User: The target is methylated-DNA--protein-cysteine methyltransferase from Corynebacterium.

Target sequence: MFRLIDSPLGPLRLQASPRGVSRVEFTAASTLQEAVGGVEEGGIEKRSADVLDAAQAQLAEYFAGQRRAFELPLDPPATTDFRAAVHAQLAEIGYGETVTYRDVAKLLGRPGATRAVGSACGANPLLIVRPCHRVLRSDGGLGGYAGGLEAKRFLLTLEEN

Starting binder: MEFNTHEEAYEYFKESYPRAAEDGKKFVEEFKKKGGKLPLTEDEMVELGDEFLDKYYPDLYPD

The predicted pose of the binder on its target:
């Protein structure tokens, strides 16, 4: 089940299962054409819709500067052990804080794997909720972001408040 | 996770480093030239990938 919502950064596509939020991503798709969600059966539709309702409300609060941490069940797609370890470290970066790709690599016990960390960040299925926007280059540069660098800068500026 | 063939290593490289994907064949060729052995673990792939990018794409990915 999925839903399109508006944001200051343009449309967001939210996807959920009965177990939790499975994807948060930026999209250029028309909100009218994308308003029809995926098909799910029975009470599964209600549980997935409840997850999407919570995610939509919390994202609206976040963009309004009224929420600093998300309280959502998560059901991301399966991935590799290395990428899962990186994504778990992203969840530890607090609102308004930043770390470097090198910091993340060191925390994983793989200090030489900064570029692989960058790749794993780009593969983050849960943008904003898992804060890959809070990971910077050691020189202070933005590096990359799946939503684009303008979006990354916006999120970092928002979190300075 | 293990990579049992050169094609698996090639596809992992392209997926992991889309901005260097055109050199996925070169990555595999250099692995072979070094006498590299299969299967590869994901940890070994990560190390080899970062080494390759340090050499040919020093400015592409963050440090």
């Amino acid at each position: 089940m999925f839903r399109l919502i508006d944001s200051p950064l343009g449309p967001l596509r939210l996807q959920a299962s009965p177990r939790g939020v499975s994807r948060v991503e930026f999209t250029a798709a028309s909100t009218l054409q994308e308003a029809v969600g995926g098909v799910e059966e029975g009470g599964i539709e209600k549980r997935s819709a409840d997850v999407l309702d919570a995610a939509q409300a919390q994202l609206a609060e976040y963009f309004a500067g009224q929420r600093r941490a998300f309280e959502l069940p998560l059901d991301p797609p399966a991935t590799t052990d290395f990428r899962a370890a990186v994504h778990a470290q992203l969840a530890e970066i607090g609102y308004g804080e930043t770390v470097t790709y090198r910091d993340v690599a060191k925390l994983l016990g793989r200090p030489g794997a900064t570029r692989a960390v960058g790749s794993a960040c780009g593969a983050n299925p849960l943008l904003i909720v898992r804060p890959c926007h809070r990971v910077l280059r050691s020189d202070g540069g933005l590096g990359g972001y799946a939503g684009g660098l303008e979006a990354k800068r916006f999120l970092l500026t928002l979190e300075e408040n | 996770m293990e990579f049992n063939t050169h094609e698996e290593a090639y596809e992992y490289f392209k997926e992991s480093y889309p901005r260097a994907a055109e050199d996925g064949k070169k990555f595999v060729e250099e692995f072979k030239k070094k006498g590299g052995k299969l299967p590869l673990t994901e940890d070994e792939m990560v190390e080899l990938g970062d080494e390759f990018l340090d050499k040919y794409y020093p400015d592409l990915y963050p440090d």

Advisor: The structures and outcomes here are all computed predictions, not measurements.

User: The first round is S16M/E42A/L53D/L60R. Can I order it without worrying about losing binding?

Advisor: In the binder, Ser16 makes a backbone hydrogen bond to target Ser119, Glu42 packs against and hydrogen-bonds to target Thr80 and Phe82, and Leu53 rests on target Arg115. Leu60 has no steady contact.

No, predicted binding drops, and the model cannot place the variant confidently. Losing Glu42's side-chain bonds may contribute, but no single swap can be blamed. The starting design remains the reference, our best so far.

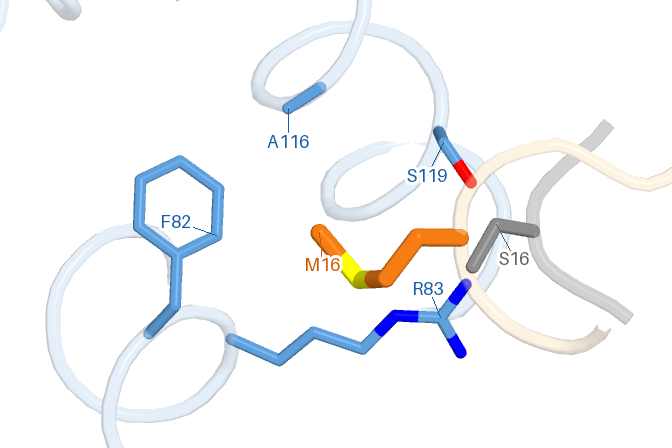
S16M near target Phe82, Arg83, Ala116 and Ser119, with the old side chain gray, the new one orange and target residues blue. Each close-up shows one of several predicted models, with close polar atoms joined by dashes; the description keeps to bonds found in a majority of the models.

User: Binder Asp63, the last residue, has a backbone hydrogen bond to target Thr114. Is D63A an upgrade or a downgrade?

Advisor: A sideways move in the predictions, so it isn't kept. Ala63 only grazes target Thr114, Arg115, Arg137 and Ser138, while at target Thr80, binder Tyr12 gains packing and Glu42 loses a hydrogen bond. The aspartate seems dispensable.

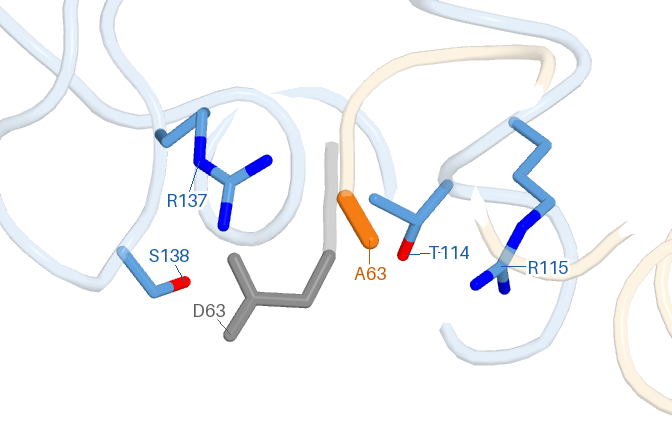
D63A with target Thr114, Arg115, Arg137 and Ser138.

User: Does S16A, in helix 1, gain or lose affinity by changing the serine bonded to target Ser119?

Advisor: Neither; predicted affinity is conserved, and the reference stays. Ala16 makes the same backbone bond, which needs no hydroxyl.

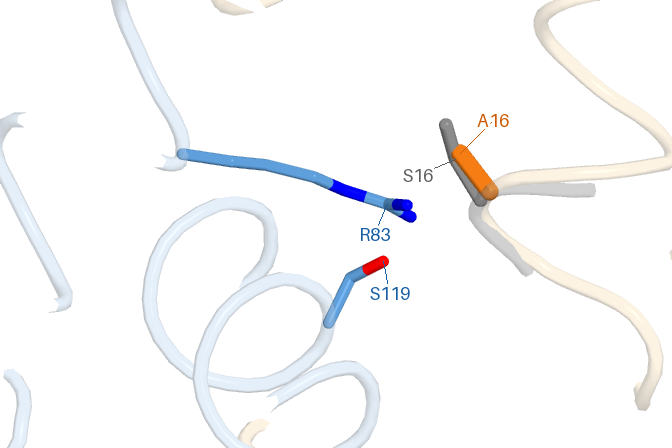
S16A with target Arg83 and Ser119.

User: Does D63L, replacing the aspartate bonded to target Thr114, bind more or less avidly?

Advisor: More avidly in the model, and it becomes the reference. Leu63 packs against target Thr114 and Arg115 and forms a backbone-to-backbone hydrogen bond with Ser138. Binder Asp50 also picks up target Gly112. Since alanine made little difference, the gain probably comes from leucine's nonpolar bulk rather than from removing a charge.

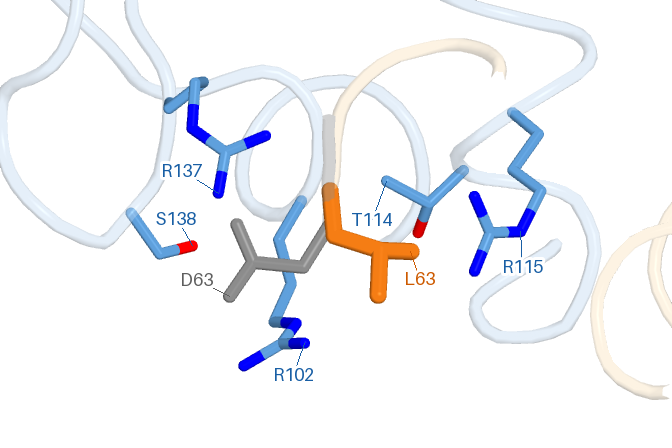
D63L with target Arg102, Thr114, Arg115, Arg137 and Ser138.

User: Binder Asp43, in helix 3, packs and forms a salt bridge with target Arg110. Could D43E weaken the interaction?

Advisor: Unlikely; it is predicted to strengthen it, and joins the reference. Glu43 makes the same contacts, so they don't explain the gain, though its longer side chain may reach more easily and generally suits a helix better.

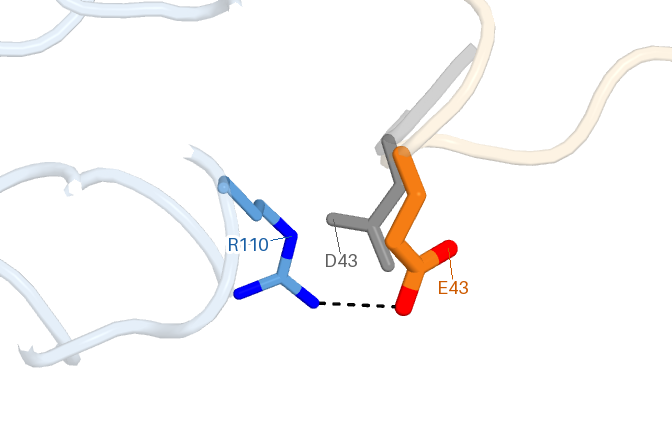
D43E beside target Arg110.

User: Binder Glu15, in helix 1, has a backbone hydrogen bond to target Arg83. Is E15K better, worse or the same?

Advisor: Worse, by prediction, so it is set aside. Lys15 keeps the bond. A positive charge near the arginine may be unfavorable in this design, but the contacts show no cause.

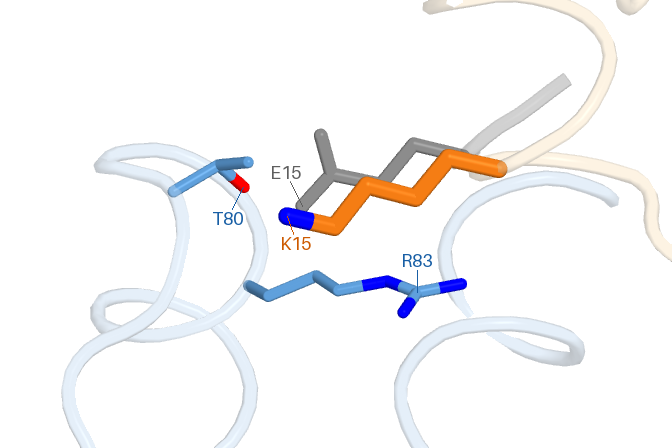
E15K with target Thr80 and Arg83.

User: Binder Arg19 sits in a loop with no steady target contact. Can I order R19K without losing binding?

Advisor: No, predicted binding drops sharply, and the reference stands. No reliable bound arrangement emerges. The charge is unchanged and Arg19 had no lasting contact to lose, so the result is unexplained.

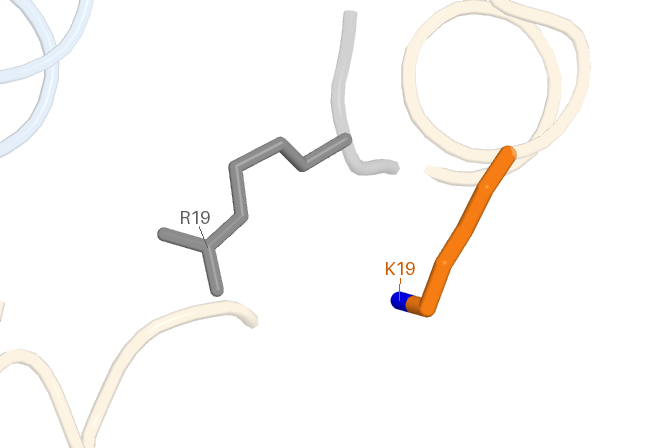
R19K laid onto the reference pose, with no target residue close enough to draw.

User: Binder Glu47, in helix 3, lies against target Gly112. Is E47H an upgrade or a downgrade?

Advisor: A large predicted downgrade, and it is dropped. The binder's placement becomes uncertain. A ring may fit poorly against Gly112, and the swap removes a negative charge near target Arg110.

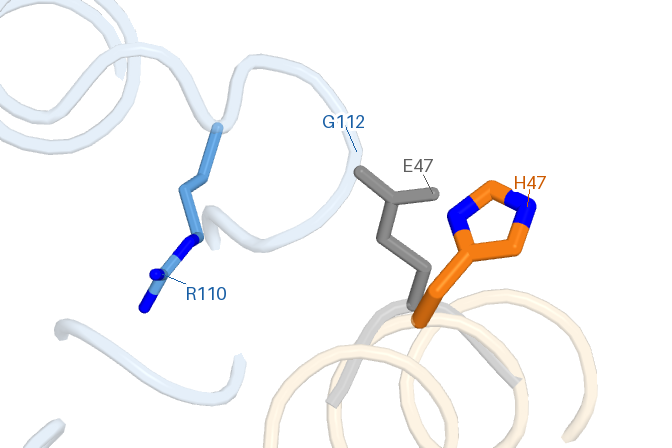
E47H with target Arg110 and Gly112.

User: Binder Asp23, in helix 2, has no regular contact with the target. Does D23L gain or lose affinity?

Advisor: It gains predicted affinity and becomes the reference. Leu23 also stays off the target, and binder Leu53 even loses its packing on target Arg115. The benefit may be indirect, perhaps a steadier helix.

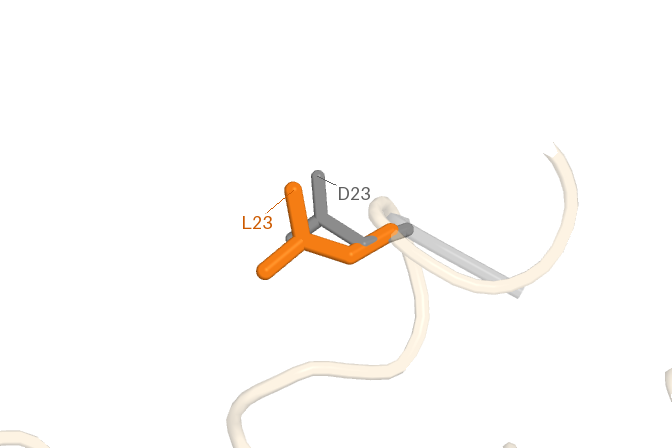
D23L, with no target residue near enough to show.

User: Binder Tyr12, in helix 1, packs against target Thr80. Does Y12L bind more or less avidly?

Advisor: About equally in the model, so the reference is unchanged. Leu12 has no lasting contact, but binder Glu42 now packs on target Thr80 and bonds to Asp81's backbone, easing away from its like charge. The salt bridge to target Arg110 passes from binder Glu43 to Glu47. These shifts may offset the lost ring.

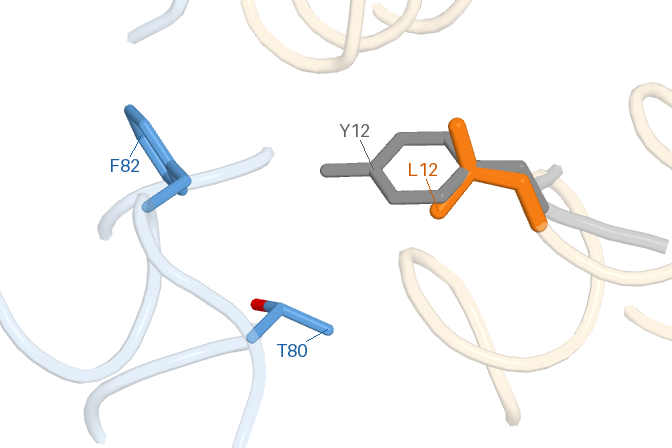
Y12L with target Thr80 and Phe82.

User: Binder Asp50, in helix 3, packs on target Gly112, Ala113 and Arg115 and hydrogen-bonds to the backbone of Thr114, Arg115 and Ala116. Could D50E weaken the interaction?

Advisor: Yes, the model has it far weaker, so Asp50 stays. Glu50 gains a salt bridge with target Arg115 but loses the Thr114 bond and Gly112 contact. Binder Val46 and Pro62 also lose some packing. Aspartate appears to cap the exposed backbone amides at the start of a target helix, and one extra carbon probably spoils that fit.

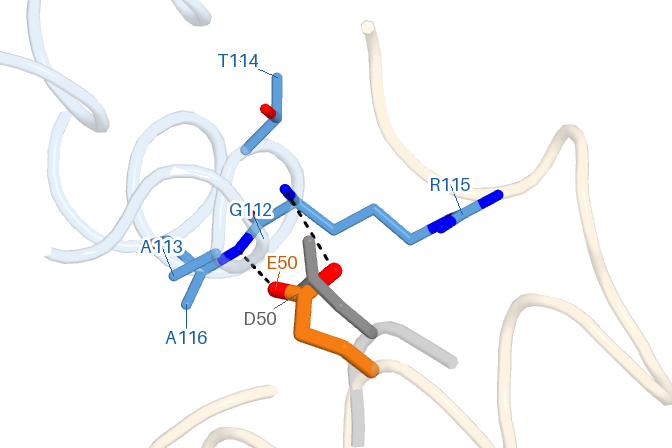
D50E with target Gly112, Ala113, Thr114, Arg115 and Ala116.

User: Binder Tyr17, in a loop, rests on target Arg115 and Ala116. Is Y17E better, worse or the same?

Advisor: Far worse in the prediction, and not kept. The model finds no convincing complex. Glutamate might seem a natural partner for arginine, but this spot probably needs the ring's broad packing surface.

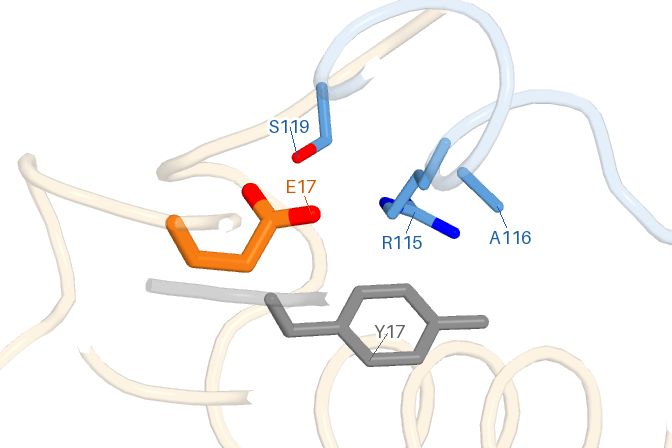
Y17E with target Arg115, Ala116 and Ser119.

User: Binder Tyr12 and Glu15 touch target Thr80, and Glu15 has its backbone bond to Arg83. Binder Phe3 and Arg19 have no steady contacts. Can I order F3I/Y12L/E15K/R19K without losing binding?

Advisor: Yes, predicted binding improves, and all four enter the reference. Ile3 and Lys19 stay off the target, Leu12 brushes Thr80, and Lys15 keeps both contacts. Binder Glu42 gains Thr80 packing and a bond to target Asp81's backbone, while Glu43 loses its salt bridge.

Individually, E15K and R19K hurt and Y12L was neutral. But F3I is untested alone, and D23L has arrived since the lysines were tried. Context evidently matters, and no one swap earns the credit.

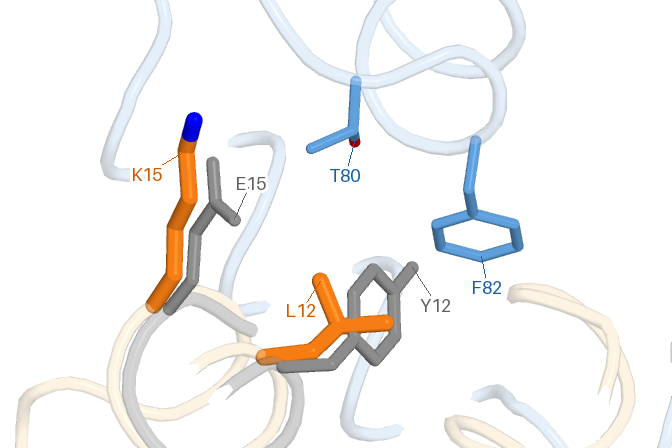
E15K and Y12L with target Thr80 and Phe82.

User: Is K15D/D50N/L60E/L63D an upgrade or a downgrade?

Advisor: Binder Lys15 contacts target Thr80 and Arg83, Asp50 caps the helix at target Thr114, and Leu63 meets target Thr114, Arg115 and Ser138. Leu60 has no regular partner.

It is a large predicted downgrade, so the reference holds. No trustworthy pose remains. Neutral asparagine should cap a helix less well, but this round cannot separate the four effects.

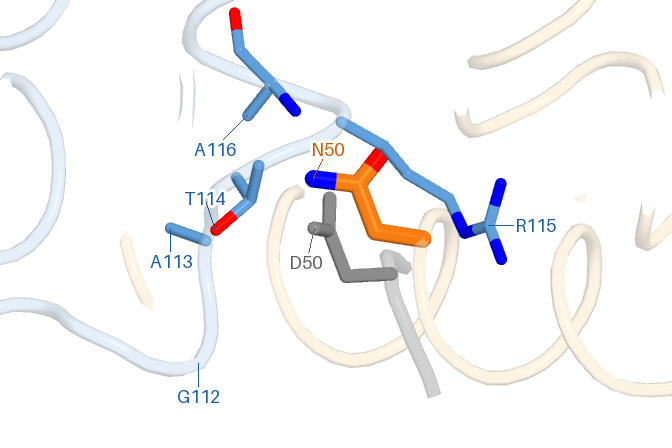
D50N laid onto the reference pose, with target Gly112 through Ala116.

User: Does L63D alone gain or lose affinity? Binder Leu63 packs on target Thr114 and Arg115 and bonds to Ser138's backbone.

Advisor: It loses predicted affinity, so Leu63 stays. Asp63 merely skims those residues and target Arg102 and Arg137. Despite the nearby arginines, nonpolar packing seems to matter more here than charge.

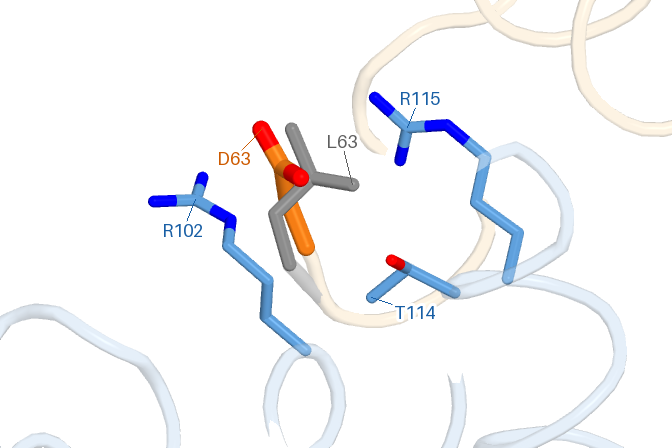
L63D with target Arg102, Thr114 and Arg115.

User: Binder Pro62, in the tail loop, packs against target Tyr101. Does P62E bind more or less avidly?

Advisor: Far less avidly in the model, and it is discarded. Glu62 leaves Tyr101 and only grazes target Arg137, while binder Leu63 loses its bond to target Ser138. Proline's rigid ring probably both packs and positions the tail.

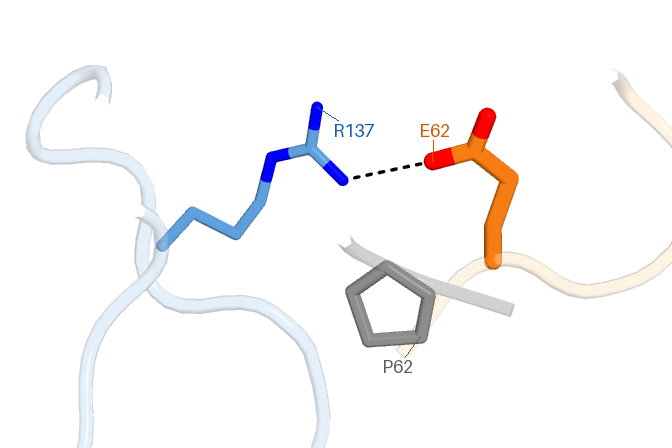
P62E near target Arg137, with the old binder laid onto the new pose.

User: Binder Leu53, in helix 3, now only brushes target Arg115. Could L53M weaken the interaction?

Advisor: Unlikely; predicted binding stays similar, and the reference is unchanged. Met53 touches Arg115 just as lightly, which may explain the tolerance, although binder Ser16 loses a backbone bond to target Arg83.

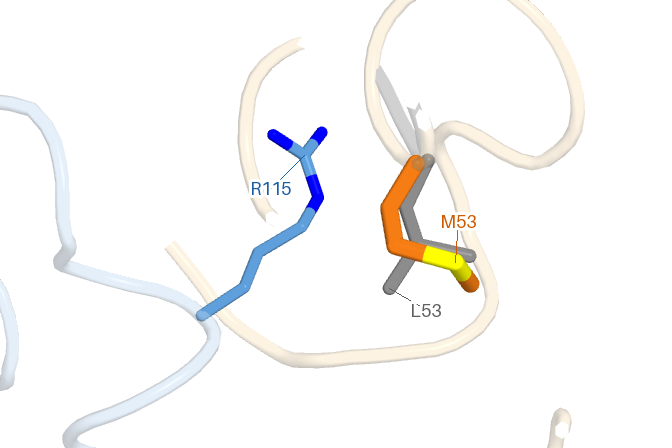
L53M beside target Arg115.

User: Which design is best overall?

Advisor: The one carrying F3I/Y12L/E15K/R19K/D23L/D43E/L63D. It has a confidently modelled interface and is predicted to bind far better than the start.

Final binder: MEINTHEEAYELFKKSYPKAAELGKKFVEEFKKKGGKLPLTEEEMVELGDEFLDKYYPDLYPL

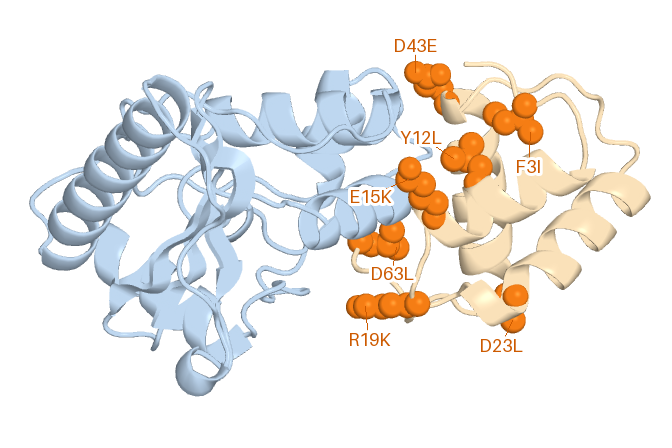
The final complex, with the target pale blue, the binder pale orange and side chains that differ from the start as orange spheres.

User: What does this target want from a binder?

Advisor: The predictions favor a short carboxylate, binder Asp50, against the backbone of target Thr114 to Ala116. Around target Arg115, they favor Tyr17's ring and a nonpolar Leu63, with Pro62 resting on target Tyr101. Binder Asp54's salt bridge and the backbone bonds from Pro58 and Tyr61 also hold Arg115 in the model, though those positions are untested.

Target Arg110 suits glutamates at binder positions 43 and 47. Binder Glu42 and Val46 cover the patch around target Thr80 and Phe82, but neither was changed alone. Position 16 tolerates alanine, and 53 methionine.

The predictions argue against lengthening Asp50, putting histidine at 47, or trading the packing at 17, 62 and 63 for acids just because arginines are near. Lysines at 15 and 19 are favored only in the combination tried.